Antibody Fv variants against a YCII-related domain-containing protein

Target, a YCII-related domain-containing protein from Boletales: MSANSELSKFVVWAPDCTDEGALARRLAVRSSHLENANMLSKQGIVRTAGGVLTPDSADAAPSHRKFFGSCLIFEADSLEAVRQHVEEDVYYKTGVWDKEKLLILPILIATGLPPVVPS

Starting antibody Fv: VH: EVQLVQSGAEVKKPGSSVKVSCKASGGSFGESFISWVRQAPGQGLEWMGVIVPINDYTNYAQKFQGRVTITADESTSTAYMELSSLRSEDTAVYYCARQVFDLDTDDYITYWGQGTLVTVSS VL: NFMLTQPHSVSESPGKTVTISCTRSSGLFRIAYAQWYQQRPGSAPTTVIYDNKKRPSGVPDRFSGSIDSSSNSASLTISGLKTEDEADYYCQSYDVETLVIVFGGGTKLTVL

Backbone model:
């Protein structure tokens, strides 16, 4: 019973494509991506997520920040369930994320996660 | 707090060029999606092209390919649109429109400049 | 690319509700979201609805947006219609593969 009540957690590391059009594609479909991520967050499937910036963006003014990709923490029954969510994401489908660099890995969360936001 | 201020009206002769400026304030200039849109008298909005200033990615409407050049200067937070080989049918109000992250709305919003009238007449 | 089709004009009385449609010929509003702009005579456009249904800060809640996936259409609805709502309204979307931006032909709203 208790083993069945604990879902596995997965990190998705999703670098963006590096062609000149990748940022424009990200901006064009960003709202659709975020709406899907928010829906999955309300379902407790996406536990936290964010846009990843390049290292030199950490000290840069907002006008000079650059996207590297996305990072998401999933809670799901299996890696295959997470892969299905990732492959249905507009960033995957439209080539914002670099499919060849994308990683889905199980993760042990040591310090907790934000609570699931009820609807 | 997001503002777009365009250069003043211009009167041009056929065959000449015009360069309209659009100075942006507020938000990330580099990670904005800055379009140029024109409106002929009594007509609708017509998209001309876009720039993403951080990497100078540009895309032009097919109709204007070869006549329009869109540029950006990050140091002055200013985008430019240059239209060459002007004709009388290029008489229009030219707008810049900028999609940028807005802190008050916590989301990406499109803001418009005040418009620049370009009149092409002999 | 694709087209966005709007009615040329709509009219309604003050206090009533009007809906302006925008039909997309190919591609999906569920993926490439609709924007709605209001343009009063002599003025620049302003955003009244973005991302199909959201309102920018300062836009009254009597403005709303929706999409219908079965007809691949977007709608701008204005309730409690006021005379200051008399304007041209444009829908806009984009092609995610080419990043071409497309405007609808515009709808003139008359408040009688």
């Amino acid at each position: 019973m208790s083993a069945n009540s604990e879902l596995s957690k997965f990190v998705v590391w999703a670098p963006d494509c590096t062609d000149e059009g990748a940022l424009a594609r990200r901006l064009a479909v960003r709202s659709s991506h975020l709406e899907n991520a928010n829906m999955l967050s309300k379902q407790g499937i996406v536990r936290t997520a964010g846009g990843v910036l390049t290292p030199d963006s950490a000290d840069a003014a907002p006008s000079h920040r650059k996207f590297f990709g996305s990072c998401l923490i999933f809670e799901a029954d299996s890696l295959e369930a997470v892969r299905q969510h990732v492959e249905e994401d507009v960033y995957y489908k439209t080539g914002v994320w670099d499919k060849e660099k994308l990683l889905i890995l199980p993760i042990l969360i040591a310090t907790g996660l934000p609570p699931v936001v009820p609807s | 707090e997001v503002q777009l201020v365009q250069s003043g009206a211009e009167v041009k002769k056929p065959g000449s060029s015009v360069k309209v400026s659009c100075k942006a304030s507020g938000g990330s200039f580099g990670e904005s999606f800055i379009s140029w849109v024109r409106q002929a008298p009594g007509q609708g909005l017509e998209w001309m092209g876009v720039i993403v200033p951080i990497n100078d990615y540009t895309n032009y409407a097919q109709k204007f390919q070869g006549r329009v050049t869109i540029t950006a200067d990050e140091s002055t937070s200013t985008a430019y649109m240059e239209l060459s080989s002007l004709r009388s049918e290029d008489t229009a109000v030219y707008y810049c429109a900028r999609q940028v992250f807005d802190l008050d709305t916590d989301d990406y919003i499109t803001y418009w400049g005040q418009g620049t009238l370009v009149t092409v007449s002999s | 690319n694709f087209m966005l089709t709007q009615p040329h004009s709509v009219s309604e009385s003050p206090g009533k509700t009007v809906t302006i449609s925008c039909t997309r010929s190919s591609g999906l509003f569920r993926i490439a979201y609709a924007q709605w702009y209001q343009q009063r005579p002599g003025s620049a456009p302003t955003t009244v609805i973005y991302d199909n249904k959201k309102r920018p800060s300062g836009v009254p809640d009597r403005f709303s947006g929706s999409i219908d996936s079965s007809s691949n259409s977007a709608s701008l609805t204005i309730s409690g219609l006021k005379t200051e709502d008399e304007a041209d309204y444009y829908c806009q979307s984009y092609d995610v593969e080419t990043l071409v931006i497309v405007f609808g032909g515009g709808t003139k709203l008359t408040v009688l």

The site is mainly a helical stretch of the target from Gly21 to Glu35, with the adjoining loop residue Glu20 and outlying residues such as Ser63, Phe67 and Thr94. Target Leu23, Ala24, Leu27, Ala28 and Val29 offer a nonpolar surface, followed by the polar Arg30, Ser31, Ser32 and Glu35. In the starting design, the heavy chain covers mostly the earlier part of this stretch and the light chain the later part. Residues are numbered sequentially along each chain, not by an antibody scheme.

All structures and binding outcomes here are predictions from modeled complexes, not measurements. Each candidate adds a mutation to the baseline, the best design so far, which at first is the starting design.

Heavy-chain V52S is a predicted regression from the baseline. Val52, in CDR-H2, rests against target Leu23, whereas the serine candidate cannot be placed on the target with confidence. Its contacts are therefore unknown, but a small hydroxyl side chain is plausibly a poor partner for leucine.

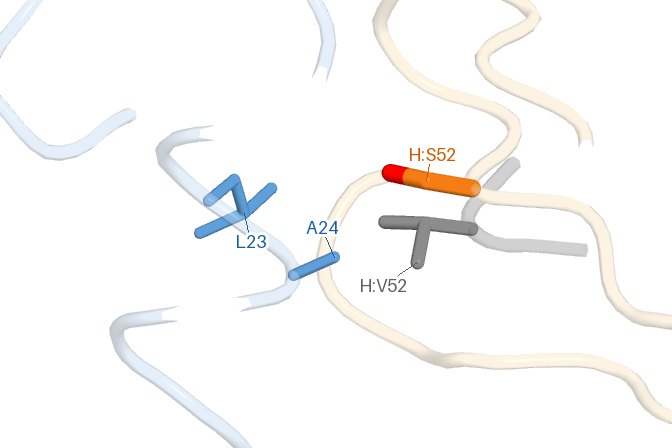
Heavy-chain V52S beside target Leu23 and Ala24, with the old side chain in gray, the new one in orange and target residues in blue. These views use one predicted model apiece and draw its polar contacts as dashes; the discussion ignores those that don't recur across predictions.

After light-chain V96I, predicted affinity is essentially unchanged. Val96 in CDR-L3 lies against target Val29 and Thr94, and isoleucine meets the same residues. Both side chains are branched and nonpolar, and the extra carbon appears to add nothing useful. Valine stays.

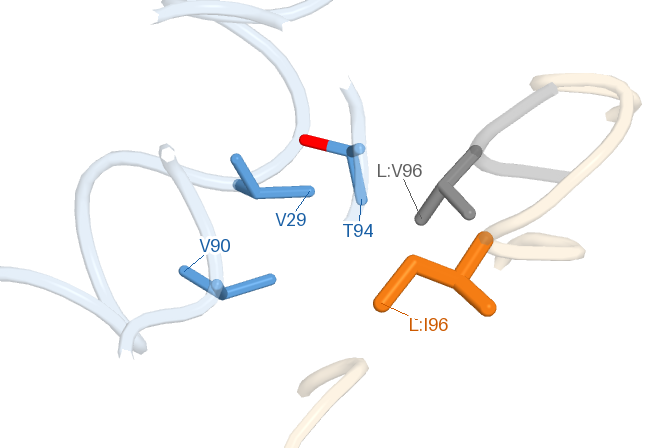
Light-chain V96I with target Val29, Val90 and Thr94.

Light-chain L99D is expected to make binding neither tighter nor looser. Leu99 in CDR-L3 sits against target Ala24 and Arg25, while aspartate only grazes Gly21 and Arg25 and forms no salt bridge. The hydrogen bond from light-chain Tyr94 to the backbone of target Ala28 also disappears. The contacts do not explain why these losses cost so little, and the baseline keeps leucine.

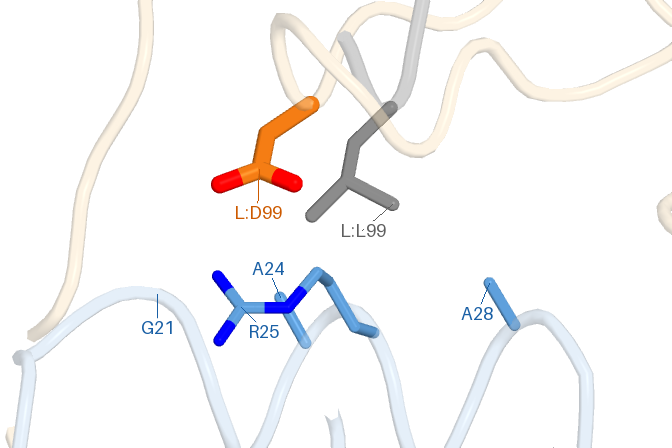
Light-chain L99D with target Gly21, Ala24, Arg25 and Ala28.

For heavy-chain Y57N, the computed change in binding is a decrease. Tyr57 in CDR-H2 spreads over target Glu20, Gly21 and Ala24, where the helix begins, and the asparagine candidate yields no reliable model of the complex. Glycine and alanine leave a shallow surface that a broad ring can cover, probably better than a short amide can.

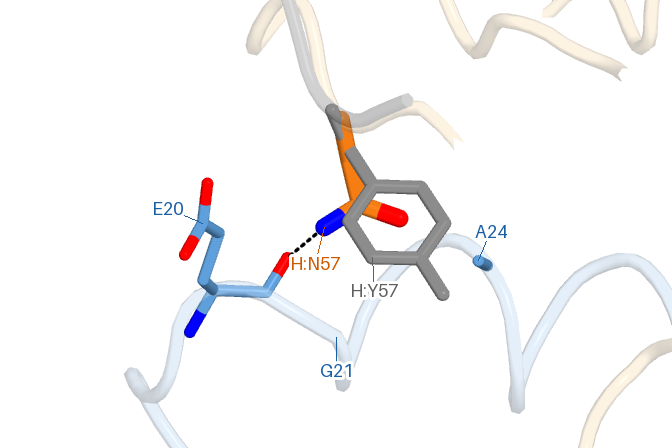
Heavy-chain Y57N with target Glu20, Gly21 and Ala24.

Heavy-chain S28D moves predicted binding in neither direction. Ser28 in CDR-H1 brushes target Pro62 and Ser63, and aspartate settles more closely against Ser63. Closer contact with this outlying loop seems to be worth little, and the mutation is not kept.

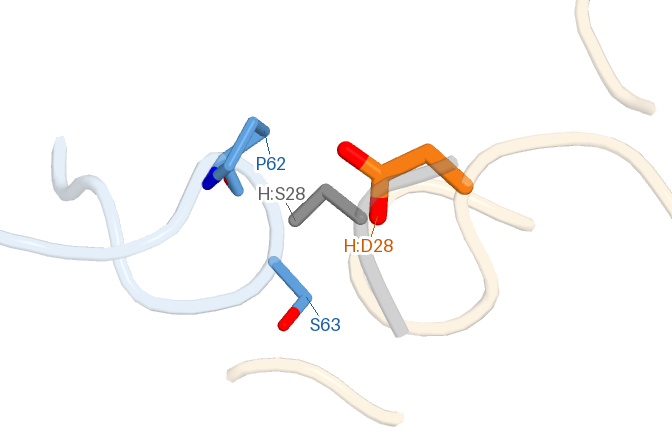
Heavy-chain S28D with target Pro62 and Ser63.

Heavy-chain Y57K is a large predicted regression from the baseline. It removes the ring that covers target Glu20, Gly21 and Ala24, and the resulting binding arrangement is uncertain. Lysine might seem a natural partner for Glu20, but the outcome gives no sign of such a benefit. Together with the asparagine result, this suggests that the position needs a flat packing surface more than a polar group or complementary charge.

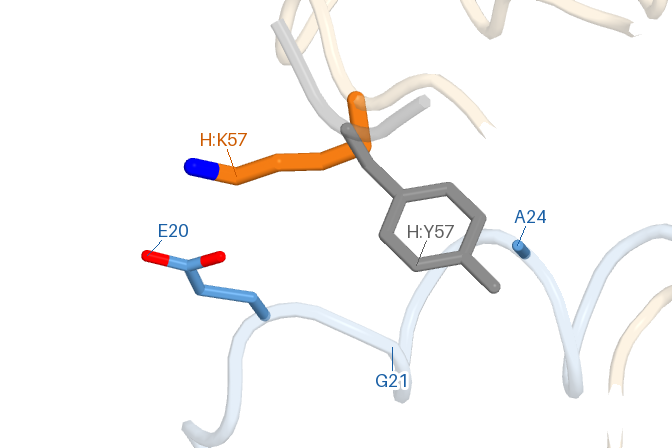
Heavy-chain Y57K with target Glu20, Gly21 and Ala24.

Predicted affinity is reduced after light-chain Y33T. Tyr33 in CDR-L1 lies across target Ser31 and Ser32 and hydrogen-bonds to Glu35. The threonine model is too uncertain to assign contacts. Threonine also has a hydroxyl, but carries it close to the backbone, so it probably cannot span the serines and reach the glutamate.

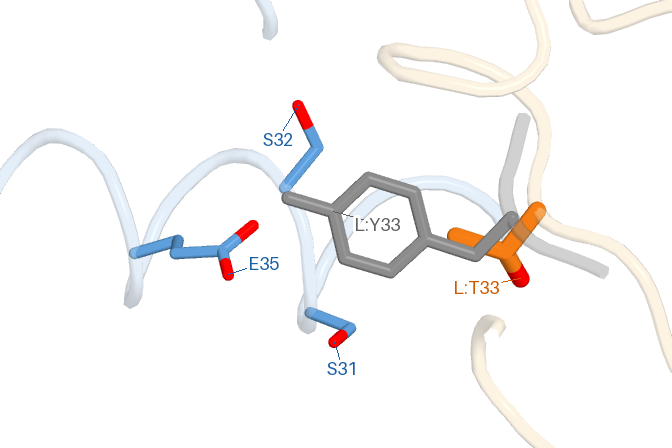
Light-chain Y33T with target Ser31, Ser32 and Glu35.

Heavy-chain S28T produces no appreciable change in computed binding. The serine's glancing contact with target Pro62 and Ser63 becomes firmer packing against Ser63, as it does with aspartate. The position appears tolerant of small polar residues, charged or neutral, and the starting design remains the baseline.

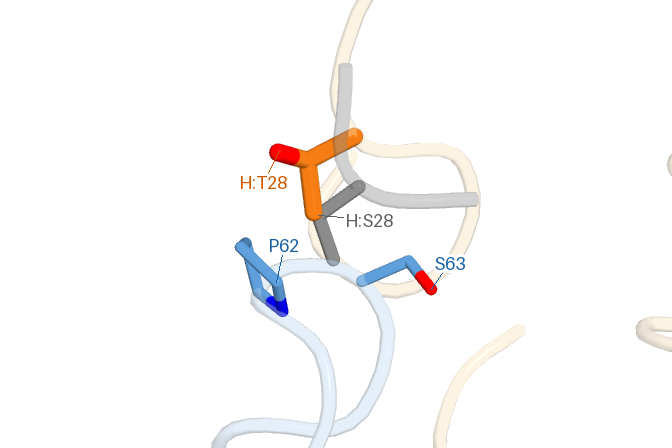
Heavy-chain S28T with target Pro62 and Ser63.

Heavy-chain V52L moves predicted binding sharply upward. Valine reaches only target Leu23, while leucine extends across Leu23, Ala24 and Leu27. Elsewhere, the backbone of heavy-chain Asp106 in CDR-H3 gains a hydrogen bond to target Arg30. The longer aliphatic side chain likely buries more of the nonpolar helix face, and the new bond may contribute. This candidate becomes the baseline.

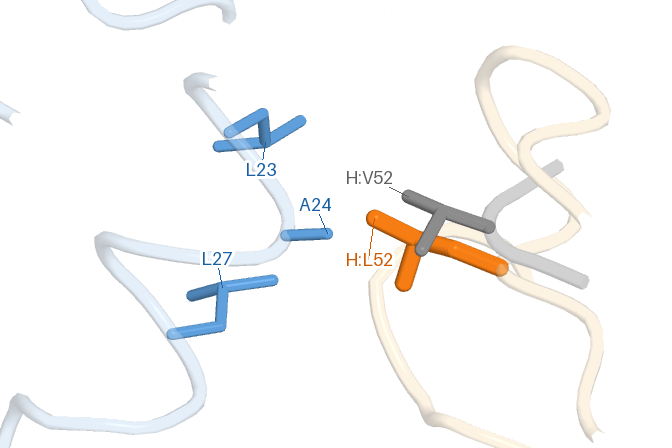
Heavy-chain V52L with target Leu23, Ala24 and Leu27.

Light-chain Y94F is a predicted improvement on that baseline. Tyr94 in CDR-L3 contacts target Ala28 and hydrogen-bonds to its backbone. Phenylalanine gives up the bond but packs against Val29 as well as Ala28. A hydrogen bond from the backbone of light-chain Arg30 to target Ser32, seen in the starting design, also returns. Burying a hydroxyl costs its interactions with water, so a plain ring may suit this nonpolar patch better. The mutation is carried forward with heavy-chain V52L.

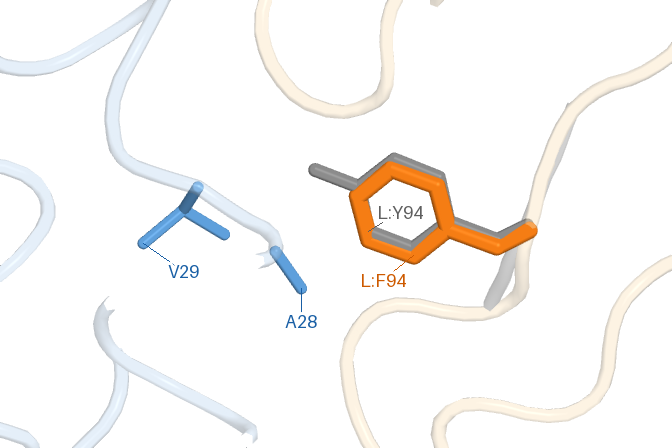
Light-chain Y94F with target Ala28 and Val29.

After heavy-chain Q99V, predicted affinity is reduced. Neither glutamine nor valine at this CDR-H3 position makes a consistent contact with the target, so direct contacts do not explain the loss. An effect on loop shape or on the pairing of the chains is possible. Glutamine is retained.

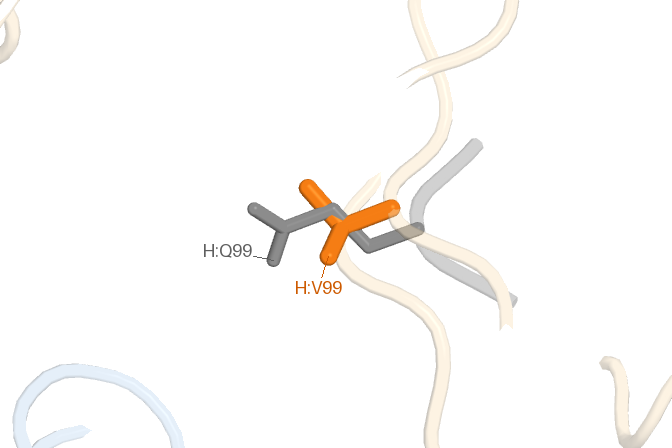
Close-up of heavy-chain Q99V.

Heavy-chain F33Y is predicted to make the Fv a looser binder than the baseline. Phe33 in CDR-H1 presses against target Ala24 and Leu27. Tyrosine stays on Ala24 and adds a hydrogen bond to its backbone, but loses the Leu27 contact. The bond apparently fails to repay the lost packing, echoing the preference for phenylalanine at light-chain position 94.

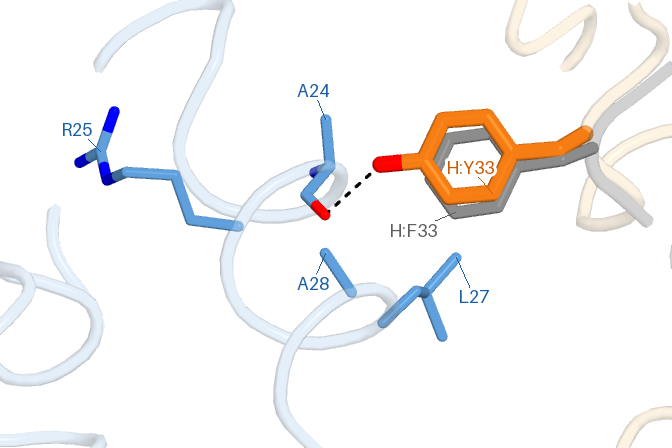
Heavy-chain F33Y with target Ala24, Arg25, Leu27 and Ala28.

For light-chain Y33H, the computed change in binding is an increase. Histidine preserves the tyrosine's packing against target Ser31 and Ser32 and its hydrogen bond to Glu35, and adds a hydrogen bond to Ser31. The gain comes despite the loss of a salt bridge between light-chain Lys53 and target Glu35. Histidine plausibly suits this polar patch because it retains a ring, which threonine lacks, and its nitrogens can donate and accept hydrogen bonds. The mutation joins the baseline.

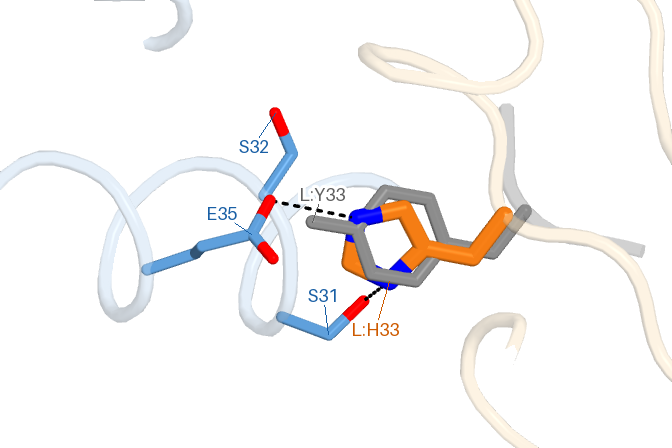
Light-chain Y33H with target Ser31, Ser32 and Glu35.

Light-chain L28S leaves predicted binding about level. Neither leucine nor serine at this CDR-L1 position stays in contact with the target, which may be why a marked change in size and polarity matters little. The baseline keeps leucine.

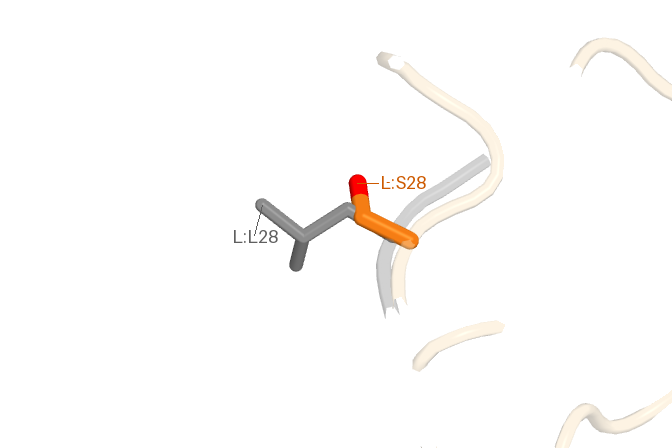
Close-up of light-chain L28S.

Heavy-chain L52F is a large predicted regression from the baseline. Phenylalanine touches target Leu23, Ala24 and Leu27, just as leucine does, but the surrounding contacts shift. Heavy-chain Phe33, Tyr57 and Phe101 gain packing against target Ala28, Glu20 and Leu27, respectively, while the backbone hydrogen bond from heavy-chain Asp106 to target Arg30 is lost. These changes alone do not clearly account for so large a drop. One reading is that the rigid ring is too bulky and disturbs how the Fv sits on the helix, whereas serine and valine underfill the space. Leucine stays.

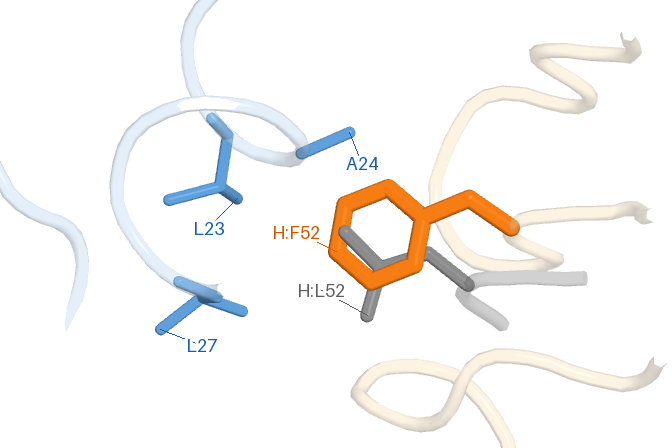
Heavy-chain L52F with target Leu23, Ala24 and Leu27.

The best design overall combines heavy-chain V52L with light-chain Y33H/Y94F. It is predicted to bind far better than the starting design, and its interface is modeled with confidence.

Final design: VH: EVQLVQSGAEVKKPGSSVKVSCKASGGSFGESFISWVRQAPGQGLEWMGVILPINDYTNYAQKFQGRVTITADESTSTAYMELSSLRSEDTAVYYCARQVFDLDTDDYITYWGQGTLVTVSS VL: NFMLTQPHSVSESPGKTVTISCTRSSGLFRIAHAQWYQQRPGSAPTTVIYDNKKRPSGVPDRFSGSIDSSSNSASLTISGLKTEDEADYYCQSFDVETLVIVFGGGTKLTVL

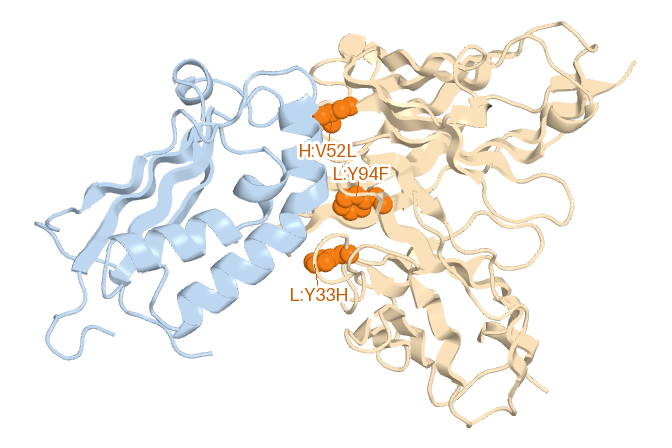
The whole final complex, with the target in pale blue, the binder in pale orange and the side chains changed by heavy-chain V52L and light-chain Y33H/Y94F as orange spheres.

Against this target, the predictions favor closely fitted nonpolar side chains over the helix face from Leu23 to Val29. Heavy-chain position 52 does best with leucine, lying across target Leu23, Ala24 and Leu27. Phenylalanine is favored over tyrosine at heavy-chain position 33 and light-chain position 94, even though tyrosine can hydrogen-bond to the target backbone. At the start of the helix, heavy-chain position 57 favors the broad ring of tyrosine. At the polar end, light-chain position 33 favors a hydrogen-bonding ring, with histidine the best tried against target Ser31, Ser32 and Glu35. Hydrogen bonds from heavy-chain Asn55 and Asp106 and light-chain Arg30 and Asp51, along with packing by heavy-chain Tyr108, also support the modeled interface, although these positions are untested.

The predictions argue against a small polar or bulky aromatic residue at heavy-chain position 52, against removing the ring at heavy-chain position 57 or light-chain position 33, and against valine in place of heavy-chain Gln99. The mutations tried at heavy-chain position 28 and light-chain positions 28, 96 and 99 make little predicted difference. What the predictions favor is a match of size and polarity to each part of the helix, since added contacts alone do not reliably help.